The binder, an antibody Fv, covered a largely helical face of a DUF3310 domain-containing protein from an unclassified Mesorhizobium. That face mixed acidic, basic and aromatic side chains and took in an adjoining loop. Nothing here was measured: every structure and outcome is a prediction.

Target sequence: MTSKQESKWTAFAAKVAAHIRDYVIPQYGDEGEEPAQEYDARDCVEQSKRYLARFGKSQRPGEEHRDLLKAAHWIQKAFDRLPEKRNG

Starting Fv: VH: EVQLVESGGGVVQPGGSLRLSCVASGFTFSNSSMNWVRQAPGKGLEWVAFVKHGGNKKYYAESVRGRFTISRDDSKNTVFLQMDSLRPEDTAIYYCAKEPEFLPYGGPFLYLDHWGQGTLVTVSS VL: QSALTQPASVSGSPGQSITISCTGTTSDLGEENDVSWYQQHPGKAPKAIIFDDDMRPSGISNRFSGSKFGNTASLTISGLQAEDEADYYCAAHLPNFRTLFGGGTKVTVL

Folding the sequences together gives this model.
């Protein structure tokens, strides 16, 4: 049985994955090929903050959803680039 | 009021060196990444070099890599461009340009929000 | 070359709208890269007029608008005025901390 909160996260994660498949991979390639591989975890957090700061300021409909998807992807990159030692 | 004032341009022979300075005021310099952008006479803009806020990441256009060095001194609100092994094709107006301040609660996207007036570098024999 | 491609010139009459295109590769102009636009009057430093594809810095007229679709960014100037006569450059902000400029477009007001 999947809780309501877990189901909502799964649906959101599918939208993030679709953004990666449809835009990121065609533009930069997959992990190990992308230009942002030089970014450390702090750089990735800064990128996420940029998209969150943009939220609600774009003149185009739909940009708020795209900003959240981009921010989420950069947060995942930041998480993966932290030291693994005691990440629970 | 944000101001960026470049200096150090001049006439130099091929193979020579120059050091450009850009003194900043009106913003928290240590929170802004800094760029040099050049424009050859009658030509378009060409990005030259970048130094991140905090000063530990630097990047260069391929055309100048190994010859130019960007640096910053946050205590003097100054960014520098050391130009060695100069070539005639380096002849240009060199602009200092800043990115928006990076603030703790987030900041705007990357762009060059303020530019200096430029300093002319002429490399000729 | 890897520069972004802009038309060399665009012209219009006062009060008309004009659009300047900026094209590049998916790597340079895809969804993940932000585009900015710069105006440069003769003998002057460039000035930012658009960032994040479609946002205006404070003090920039709403006659300037930006958009991006596919690998093409566009700058539209509506209500064209004599003071809009200048050179215009697009720039892509690449994820490796680099900036890539277009070749520039001269706008002439007839």
């Amino acid at each position: 049985m999947t809780s309501k909160q877990e189901s909502k996260w799964t649906a959101f994660a599918a939208k993030v994955a679709a953004h990666i498949r449809d835009y990121v991979i065609p533009q930069y390639g997959d992990e190990g090929e992308e230009p942002a591989q030089e970014y450390d975890a702090r750089d990735c957090v800064e990128q996420s903050k940029r998209y969150l700061a943009r939220f609600g300021k774009s003149q185009r409909p739909g940009e708020e959803h795209r900003d959240l998807l981009k921010a989420a992807h950069w947060i995942q990159k930041a998480f993966d680039r932290l030291p693994e030692k005691r990440n629970g | 009021e944000v101001q960026l004032v470049e200096s150090g341009g001049g006439v130099v022979q091929p193979g020579g060196s120059l050091r450009l300075s850009c003194v900043a005021s009106g913003f928290t310099f240590s929170n802004s990444s800094m760029n040099w952008v050049r424009q050859a006479p009658g030509k378009g803009l060409e990005w030259v070099a970048f130094v991140k806020h905090g000063g530990n990441k630097k990047y260069y256009a391929e055309s100048v890599r190994g010859r130019f060095t960007i640096s910053r001194d946050d205590s003097k609100n100054t960014v520098f461009l050391q130009m060695d092994s100069l070539r005639p094709e380096d002849t240009a107006i060199y602009y200092c340009a800043k990115e928006p301040e990076f603030l703790p609660y987030g900041g705007p996207f990357l762009y060059l929000d303020h530019w200096g007036q430029g300093t002319l570098v002429t490399v000729s024999s | 070359q890897s520069a972004l491609t802009q038309p060399a010139s665009v012209s219009g009459s006062p009060g008309q709208s004009i659009t300047i295109s900026c094209t590049g590769t998916t790597s340079d102009l895809g969804e993940e890269n932000d585009v900015s636009w710069y105006q440069q009057h003769p003998g002057k430093a460039p000035k930012a007029i658009i960032f994040d594809d479609d946002m205006r810095p404070s003090g920039i007229s709403n006659r300037f608008s930006g958009s991006k679709f596919g690998n093409t960014a566009s700058l539209t100037i509506s209500g064209l005025q004599a003071e809009d006569e200048a050179d215009y450059y697009c720039a892509a902000h690449l994820p490796n901390f680099r900036t890539l400029f277009g070749g520039g477009t001269k706008v002439t007001v007839l």

Numbering runs sequentially along each chain, and binder positions are marked VH or VL. Each round was compared with the template, the best design up to that point.

## Round 1: VH 107

VH p.Gly107Thr left predicted affinity about the same, and the template was kept. The glycine, in CDR-H3, only grazed target Lys49, Arg50 and Ala53. Threonine packed against Ala53, so there seemed to be room for a small side chain but little reward for it.

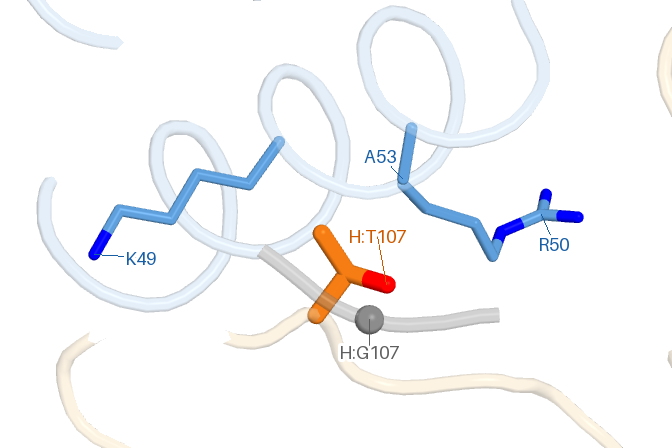
VH p.Gly107Thr beside target Lys49, Arg50 and Ala53, with the old side chain gray, the new one orange and target residues blue. Dashes in these pictures mark polar contacts in a single prediction; some don't hold up in repeat predictions, and the text doesn't count them.

## Round 2: VH 52

VH p.Lys52Phe was predicted to impair binding and was dropped. This CDR-H2 lysine had formed salt bridges with target Asp43 and Glu46. The variant could not be placed with confidence, plausibly because an uncharged ring cannot pair with those carboxylates.

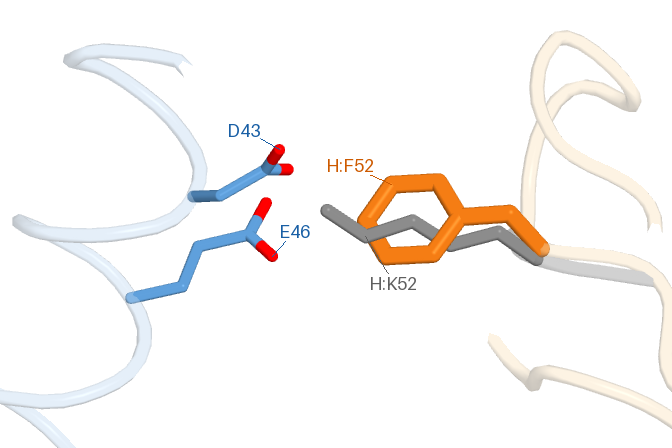
VH p.Lys52Phe laid onto the earlier pose, with target Asp43 and Glu46.

## Round 3: VL 32 and 33

With VL p.Glu32Gln/p.Asn33Phe, the modelled interface deteriorated, so the template stayed. In CDR-L1, VL Glu32 had hydrogen-bonded to target His19 and Gln27 and packed against Val24, Gln27 and Tyr28, while VL Asn33 hydrogen-bonded to Tyr28. No reliable pose emerged, and the lost charge could not be separated from the added bulk.

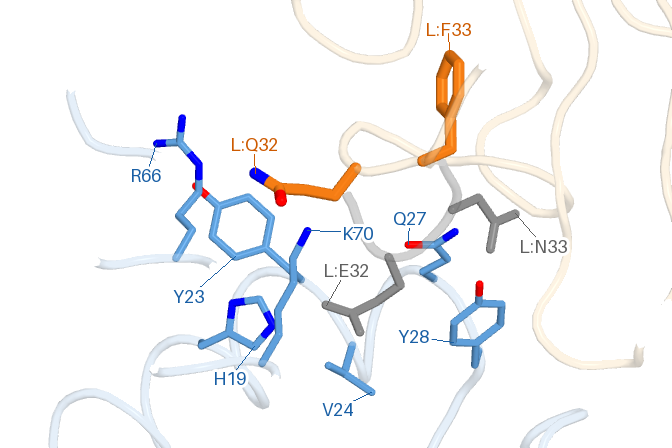
VL p.Glu32Gln/p.Asn33Phe laid onto the earlier pose, with target His19, Val24, Gln27 and Tyr28 among the residues drawn.

## Round 4: VH 57 and 110, VL 33

VH p.Lys57Tyr/VH p.Leu110Tyr/VL p.Asn33Pro was less likely to bind, by the model, and was set aside. VH Lys57 had paired with target Asp40 and Asp43, VH Leu110 had rested on Arg50, and VL Asn33 had bonded to Tyr28. The new pose was uncertain, and a missing charge, a larger side chain or a constrained backbone could each have contributed.

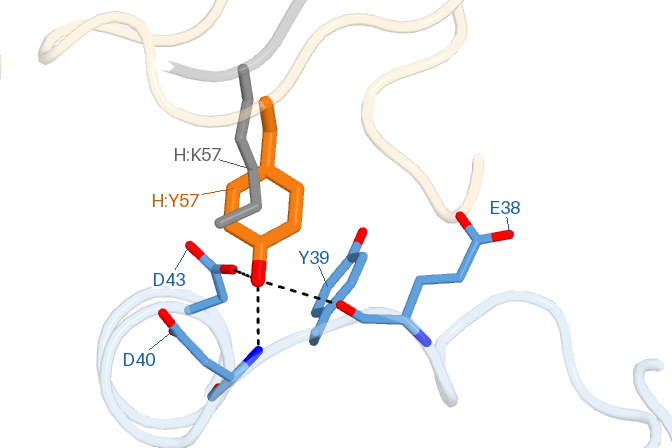
VH p.Lys57Tyr with target Glu38, Tyr39, Asp40 and Asp43.

## Round 5: VH 52, VL 54

Predicted affinity fell with VH p.Lys52Ile/VL p.Asp54Asn, and neither was kept. VH Lys52 had bridged target Asp43 and Glu46, and VL Asp54 in CDR-L2 had hydrogen-bonded to Ser58. The model found no dependable pose. Losing the lysine's charge would fit round 2, although the VL substitution may also have mattered.

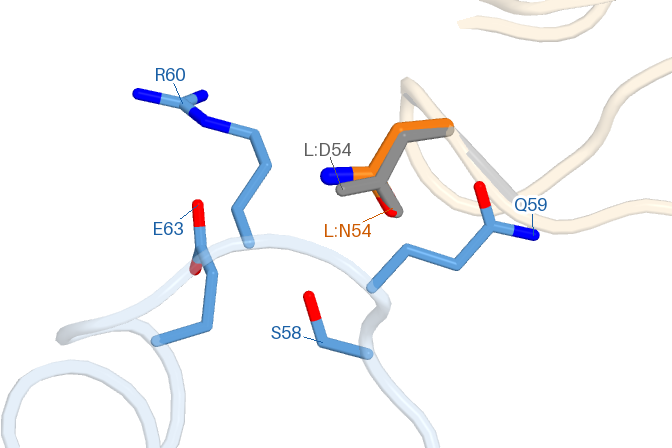
VL p.Asp54Asn laid onto the earlier pose, with target Ser58, Gln59, Arg60 and Glu63.

## Round 6: VH 106, VL 97

VH p.Gly106Thr/VL p.Phe97Tyr was predicted to improve binding greatly and became the template. VL Phe97, in CDR-L3, had packed against target Tyr39 and Asp43. Tyrosine kept the Tyr39 contact and added a hydrogen bond to Asp43, whose carboxylate is a natural partner for a hydroxyl. Elsewhere, VL Asp54 now packed against Ser58.

VH Gly106 had brushed target Lys49 and Ala53, whereas threonine made no lasting contact. The tyrosine offered the more visible explanation, but the threonine might have helped by shaping CDR-H3.

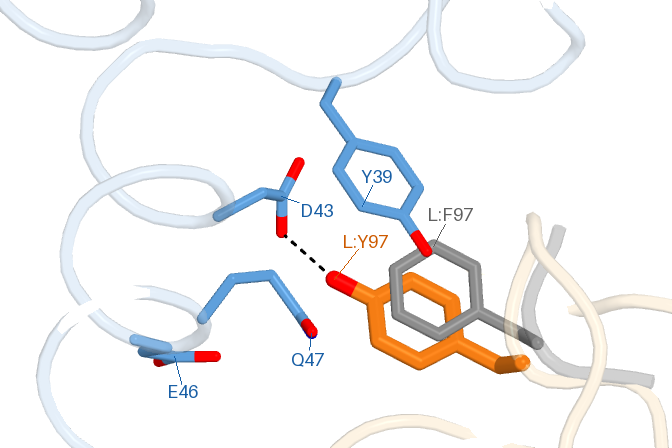
VL p.Phe97Tyr with target Tyr39, Asp43, Glu46 and Gln47.

## Round 7: VH 59 and 107, VL 97

VH p.Tyr59Ser/VH p.Gly107Leu/VL p.Tyr97Phe was expected to reduce affinity sharply and was discarded. It removed the hydroxyl that bonded to target Asp43, shortened the VH tyrosine that bonded to Glu38, and put bulk where glycine had skirted Lys49, Arg50 and Ala53. The pose became unreliable, and no single substitution could be blamed.

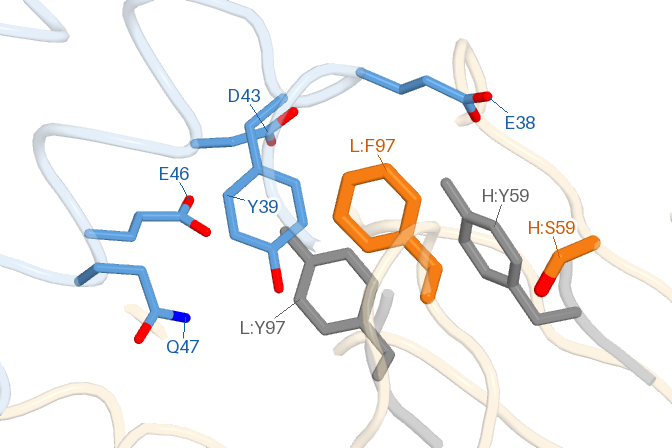
VL p.Tyr97Phe and VH p.Tyr59Ser with target Glu38, Tyr39, Asp43, Glu46 and Gln47.

## Round 8: VH 108, VL 52

The modelled interface deteriorated with VH p.Pro108Glu/VL p.Asp52Gln, leaving the template unchanged. VH Pro108 had nestled against target Glu46, Lys49 and Arg50, and glutamate brought a like charge close to Glu46. VL Asp52 had hardly reached Arg54; glutamine packed against it and made a backbone hydrogen bond, while VL Asp34 lost its salt bridge to that arginine. Repulsion was a plausible cause, though it was not tested alone.

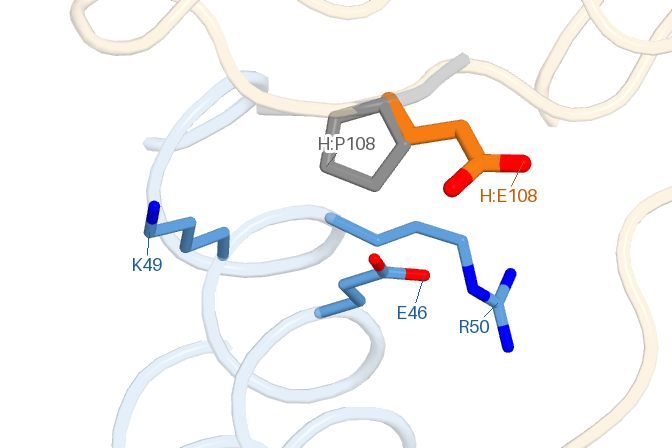
VH p.Pro108Glu with target Glu46, Lys49 and Arg50.

## Round 9: VL 97

VL p.Tyr97Ile made the Fv far less likely to bind, by the model, and was rejected. Isoleucine has neither the ring that lay against target Tyr39 nor the hydroxyl that bonded to Asp43, and no convincing pose was found. Hydrophobicity alone was apparently not enough here.

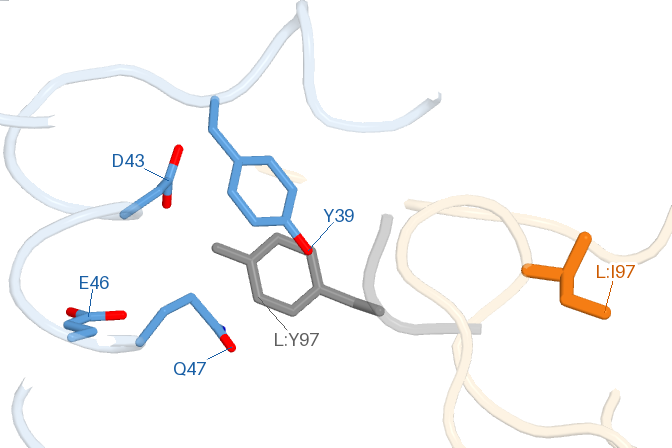
VL p.Tyr97Ile laid onto the earlier pose, with target Tyr39, Asp43, Glu46 and Gln47.

## Round 10: VH 107

With VH p.Gly107Asp, predicted affinity fell steeply, and the glycine stayed. An acid might seem to suit nearby target Lys49 and Arg50, yet the variant had no trustworthy pose. Glycine's faint contacts did not explain this. Since threonine had been tolerated on the earlier template, the charge may have been poorly accommodated.

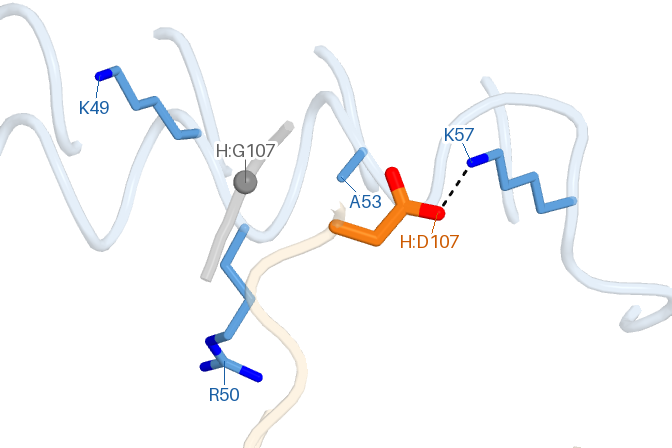
VH p.Gly107Asp with target Lys49, Arg50, Ala53 and Lys57.

## Round 11: VL 52

VL p.Asp52Leu made no real difference to predicted binding and was not adopted. Where aspartate had scarcely met target Arg54, leucine packed against it and formed a backbone hydrogen bond. The arginine's salt bridge passed from VL Asp34 to VL Asp53, and VH Lys57 gained packing against target Asp43. Gains and losses apparently cancelled.

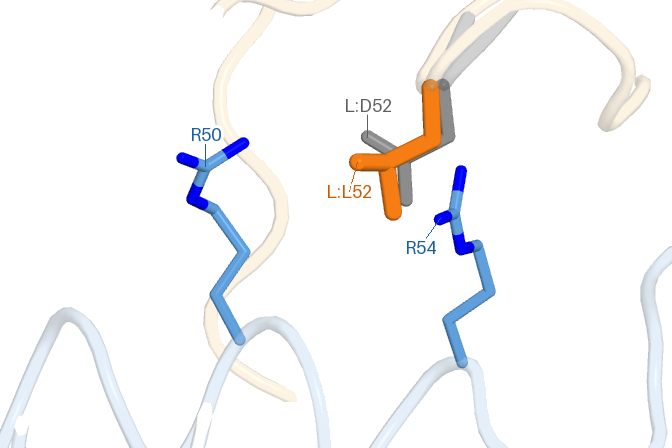
VL p.Asp52Leu with target Arg50 and Arg54.

## Round 12: VH 107, VL 30

VH p.Gly107His/VL p.Gly30Asp was predicted to impair binding severely and went no further. The VH glycine had lightly touched target Lys49, Arg50 and Ala53, and the VL glycine Gln27. The variant's placement was uncertain. Either loop may have lacked room for the new side chain or needed glycine's flexibility.

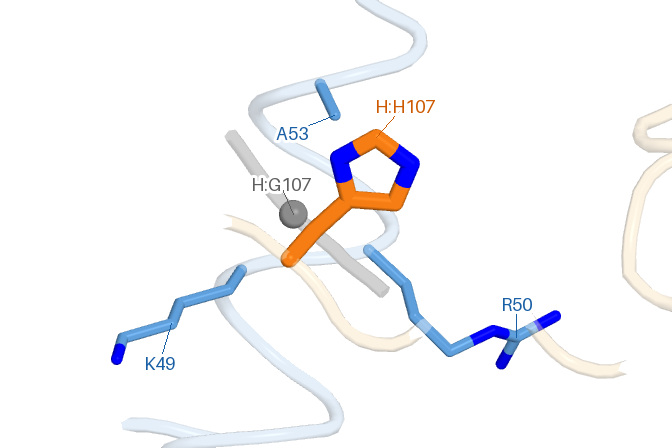
VH p.Gly107His with target Lys49, Arg50 and Ala53.

## Round 13: VL 95

With VL p.Pro95Leu, the modelled interface improved, giving a new template. Like proline, the CDR-L3 leucine packed against target Tyr28 and Pro35, but it added a backbone-to-backbone hydrogen bond with Ala36 and a backbone bond to Tyr39. Replacing proline frees a backbone NH and loosens the chain, which may have let it fit the target's loop.

CDR-L1 rearranged too. VL Glu31 and Glu32 gained backbone bonds to target Tyr28, and VL Glu32 another to Arg50. VL Thr26 and Ser27 lost their bonds to Gln27, and VL Glu31 lost a salt bridge with Arg60.

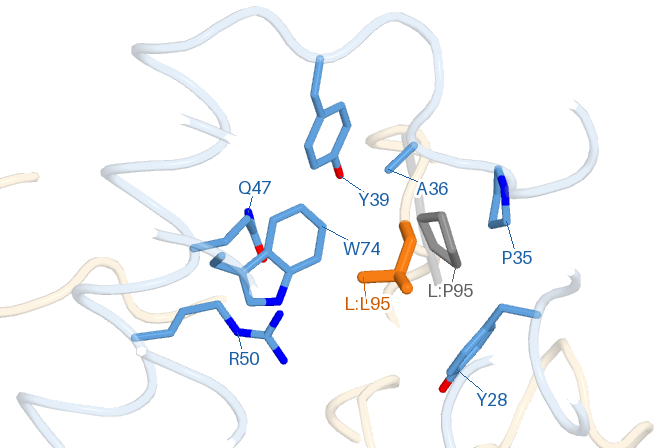
VL p.Pro95Leu with target Tyr28, Pro35, Ala36, Tyr39 and Trp74 among the residues drawn.

## Round 14: VH 105, VL 31 and 52

VH p.Tyr105Glu/VL p.Glu31Asp/VL p.Asp52Gln was expected to enhance affinity and was carried forward. VL Asp31 kept the backbone bonds to target Gln27 and Tyr28 but traded packing on Tyr23 for a salt bridge with Lys70. VL Asp52, by now salt-bridged to Arg54, gave way to a glutamine that packed against it, and VL Leu95 reached Trp74. Neither residue at VH 105 engaged the target steadily.

Credit could not be divided. Still, VL Gln52 had also appeared in round 8, which strengthened the suspicion that VH Glu108 caused that setback.

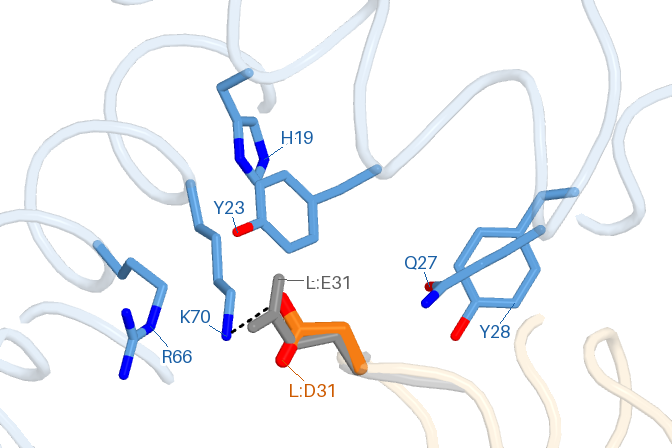
VL p.Glu31Asp with target Tyr23, Gln27, Tyr28 and Lys70 among the residues drawn.

## Round 15: VL 32

VL p.Glu32Phe sent predicted affinity far down and was not kept. The glutamate had packed among target Tyr28, Tyr51 and Lys70 and hydrogen-bonded to Tyr51 and Trp74. Phenylalanine spread across His19, Tyr23, Val24, Gln27, Tyr28 and Lys70 but could bond only through its backbone. VL Asn33 also lost its backbone bond to Tyr28, and VL Leu95 its bond to Ala36. Broader packing apparently could not replace the polar network.

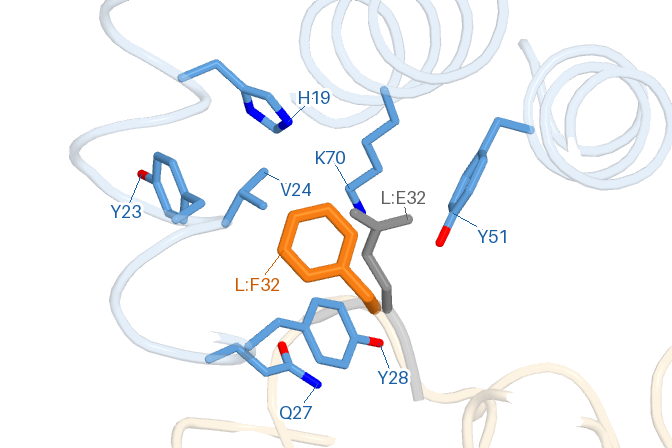
VL p.Glu32Phe with target His19, Tyr23, Val24, Gln27, Tyr28, Tyr51 and Lys70.

## What the target wants

The best design came from round 14, with VH p.Tyr105Glu/p.Gly106Thr and VL p.Glu31Asp/p.Asp52Gln/p.Pro95Leu/p.Phe97Tyr. Its interface was modelled confidently, and it was predicted to bind far better than the starting Fv.

Final Fv: VH: EVQLVESGGGVVQPGGSLRLSCVASGFTFSNSSMNWVRQAPGKGLEWVAFVKHGGNKKYYAESVRGRFTISRDDSKNTVFLQMDSLRPEDTAIYYCAKEPEFLPETGPFLYLDHWGQGTLVTVSS VL: QSALTQPASVSGSPGQSITISCTGTTSDLGDENDVSWYQQHPGKAPKAIIFQDDMRPSGISNRFSGSKFGNTASLTISGLQAEDEADYYCAAHLLNYRTLFGGGTKVTVL

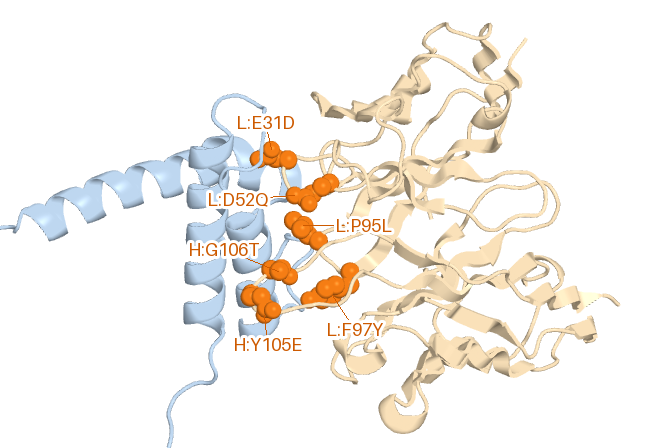
The whole final complex, with the target pale blue, the binder pale orange and side chains that differ from the start as orange spheres.

The predictions favored lysines at VH 52 and 57 facing the target's acidic Asp40, Asp43 and Glu46, and a tyrosine at VL 97 to pack on Tyr39 and bond to Asp43. Around target Tyr28, they favored leucine at VL 95 and a hydrogen-bonding glutamate at VL 32, with VL Asn33 alongside. The best model also set VL Asp31 against target Lys70, VL Asp34 against Arg50 and Arg54, and nonpolar VH Phe102, Pro108 and Leu110 over the Glu46, Lys49 and Arg50 patch. VL 52 appeared tolerant.

The predictions argued against a hydrophobic residue at VH 52, isoleucine at VL 97, phenylalanine at VL 32 and aspartate at VH 107. Bulk at VH 107 and an acid at VH 108 also looked unfavorable, though these were seen only alongside other substitutions.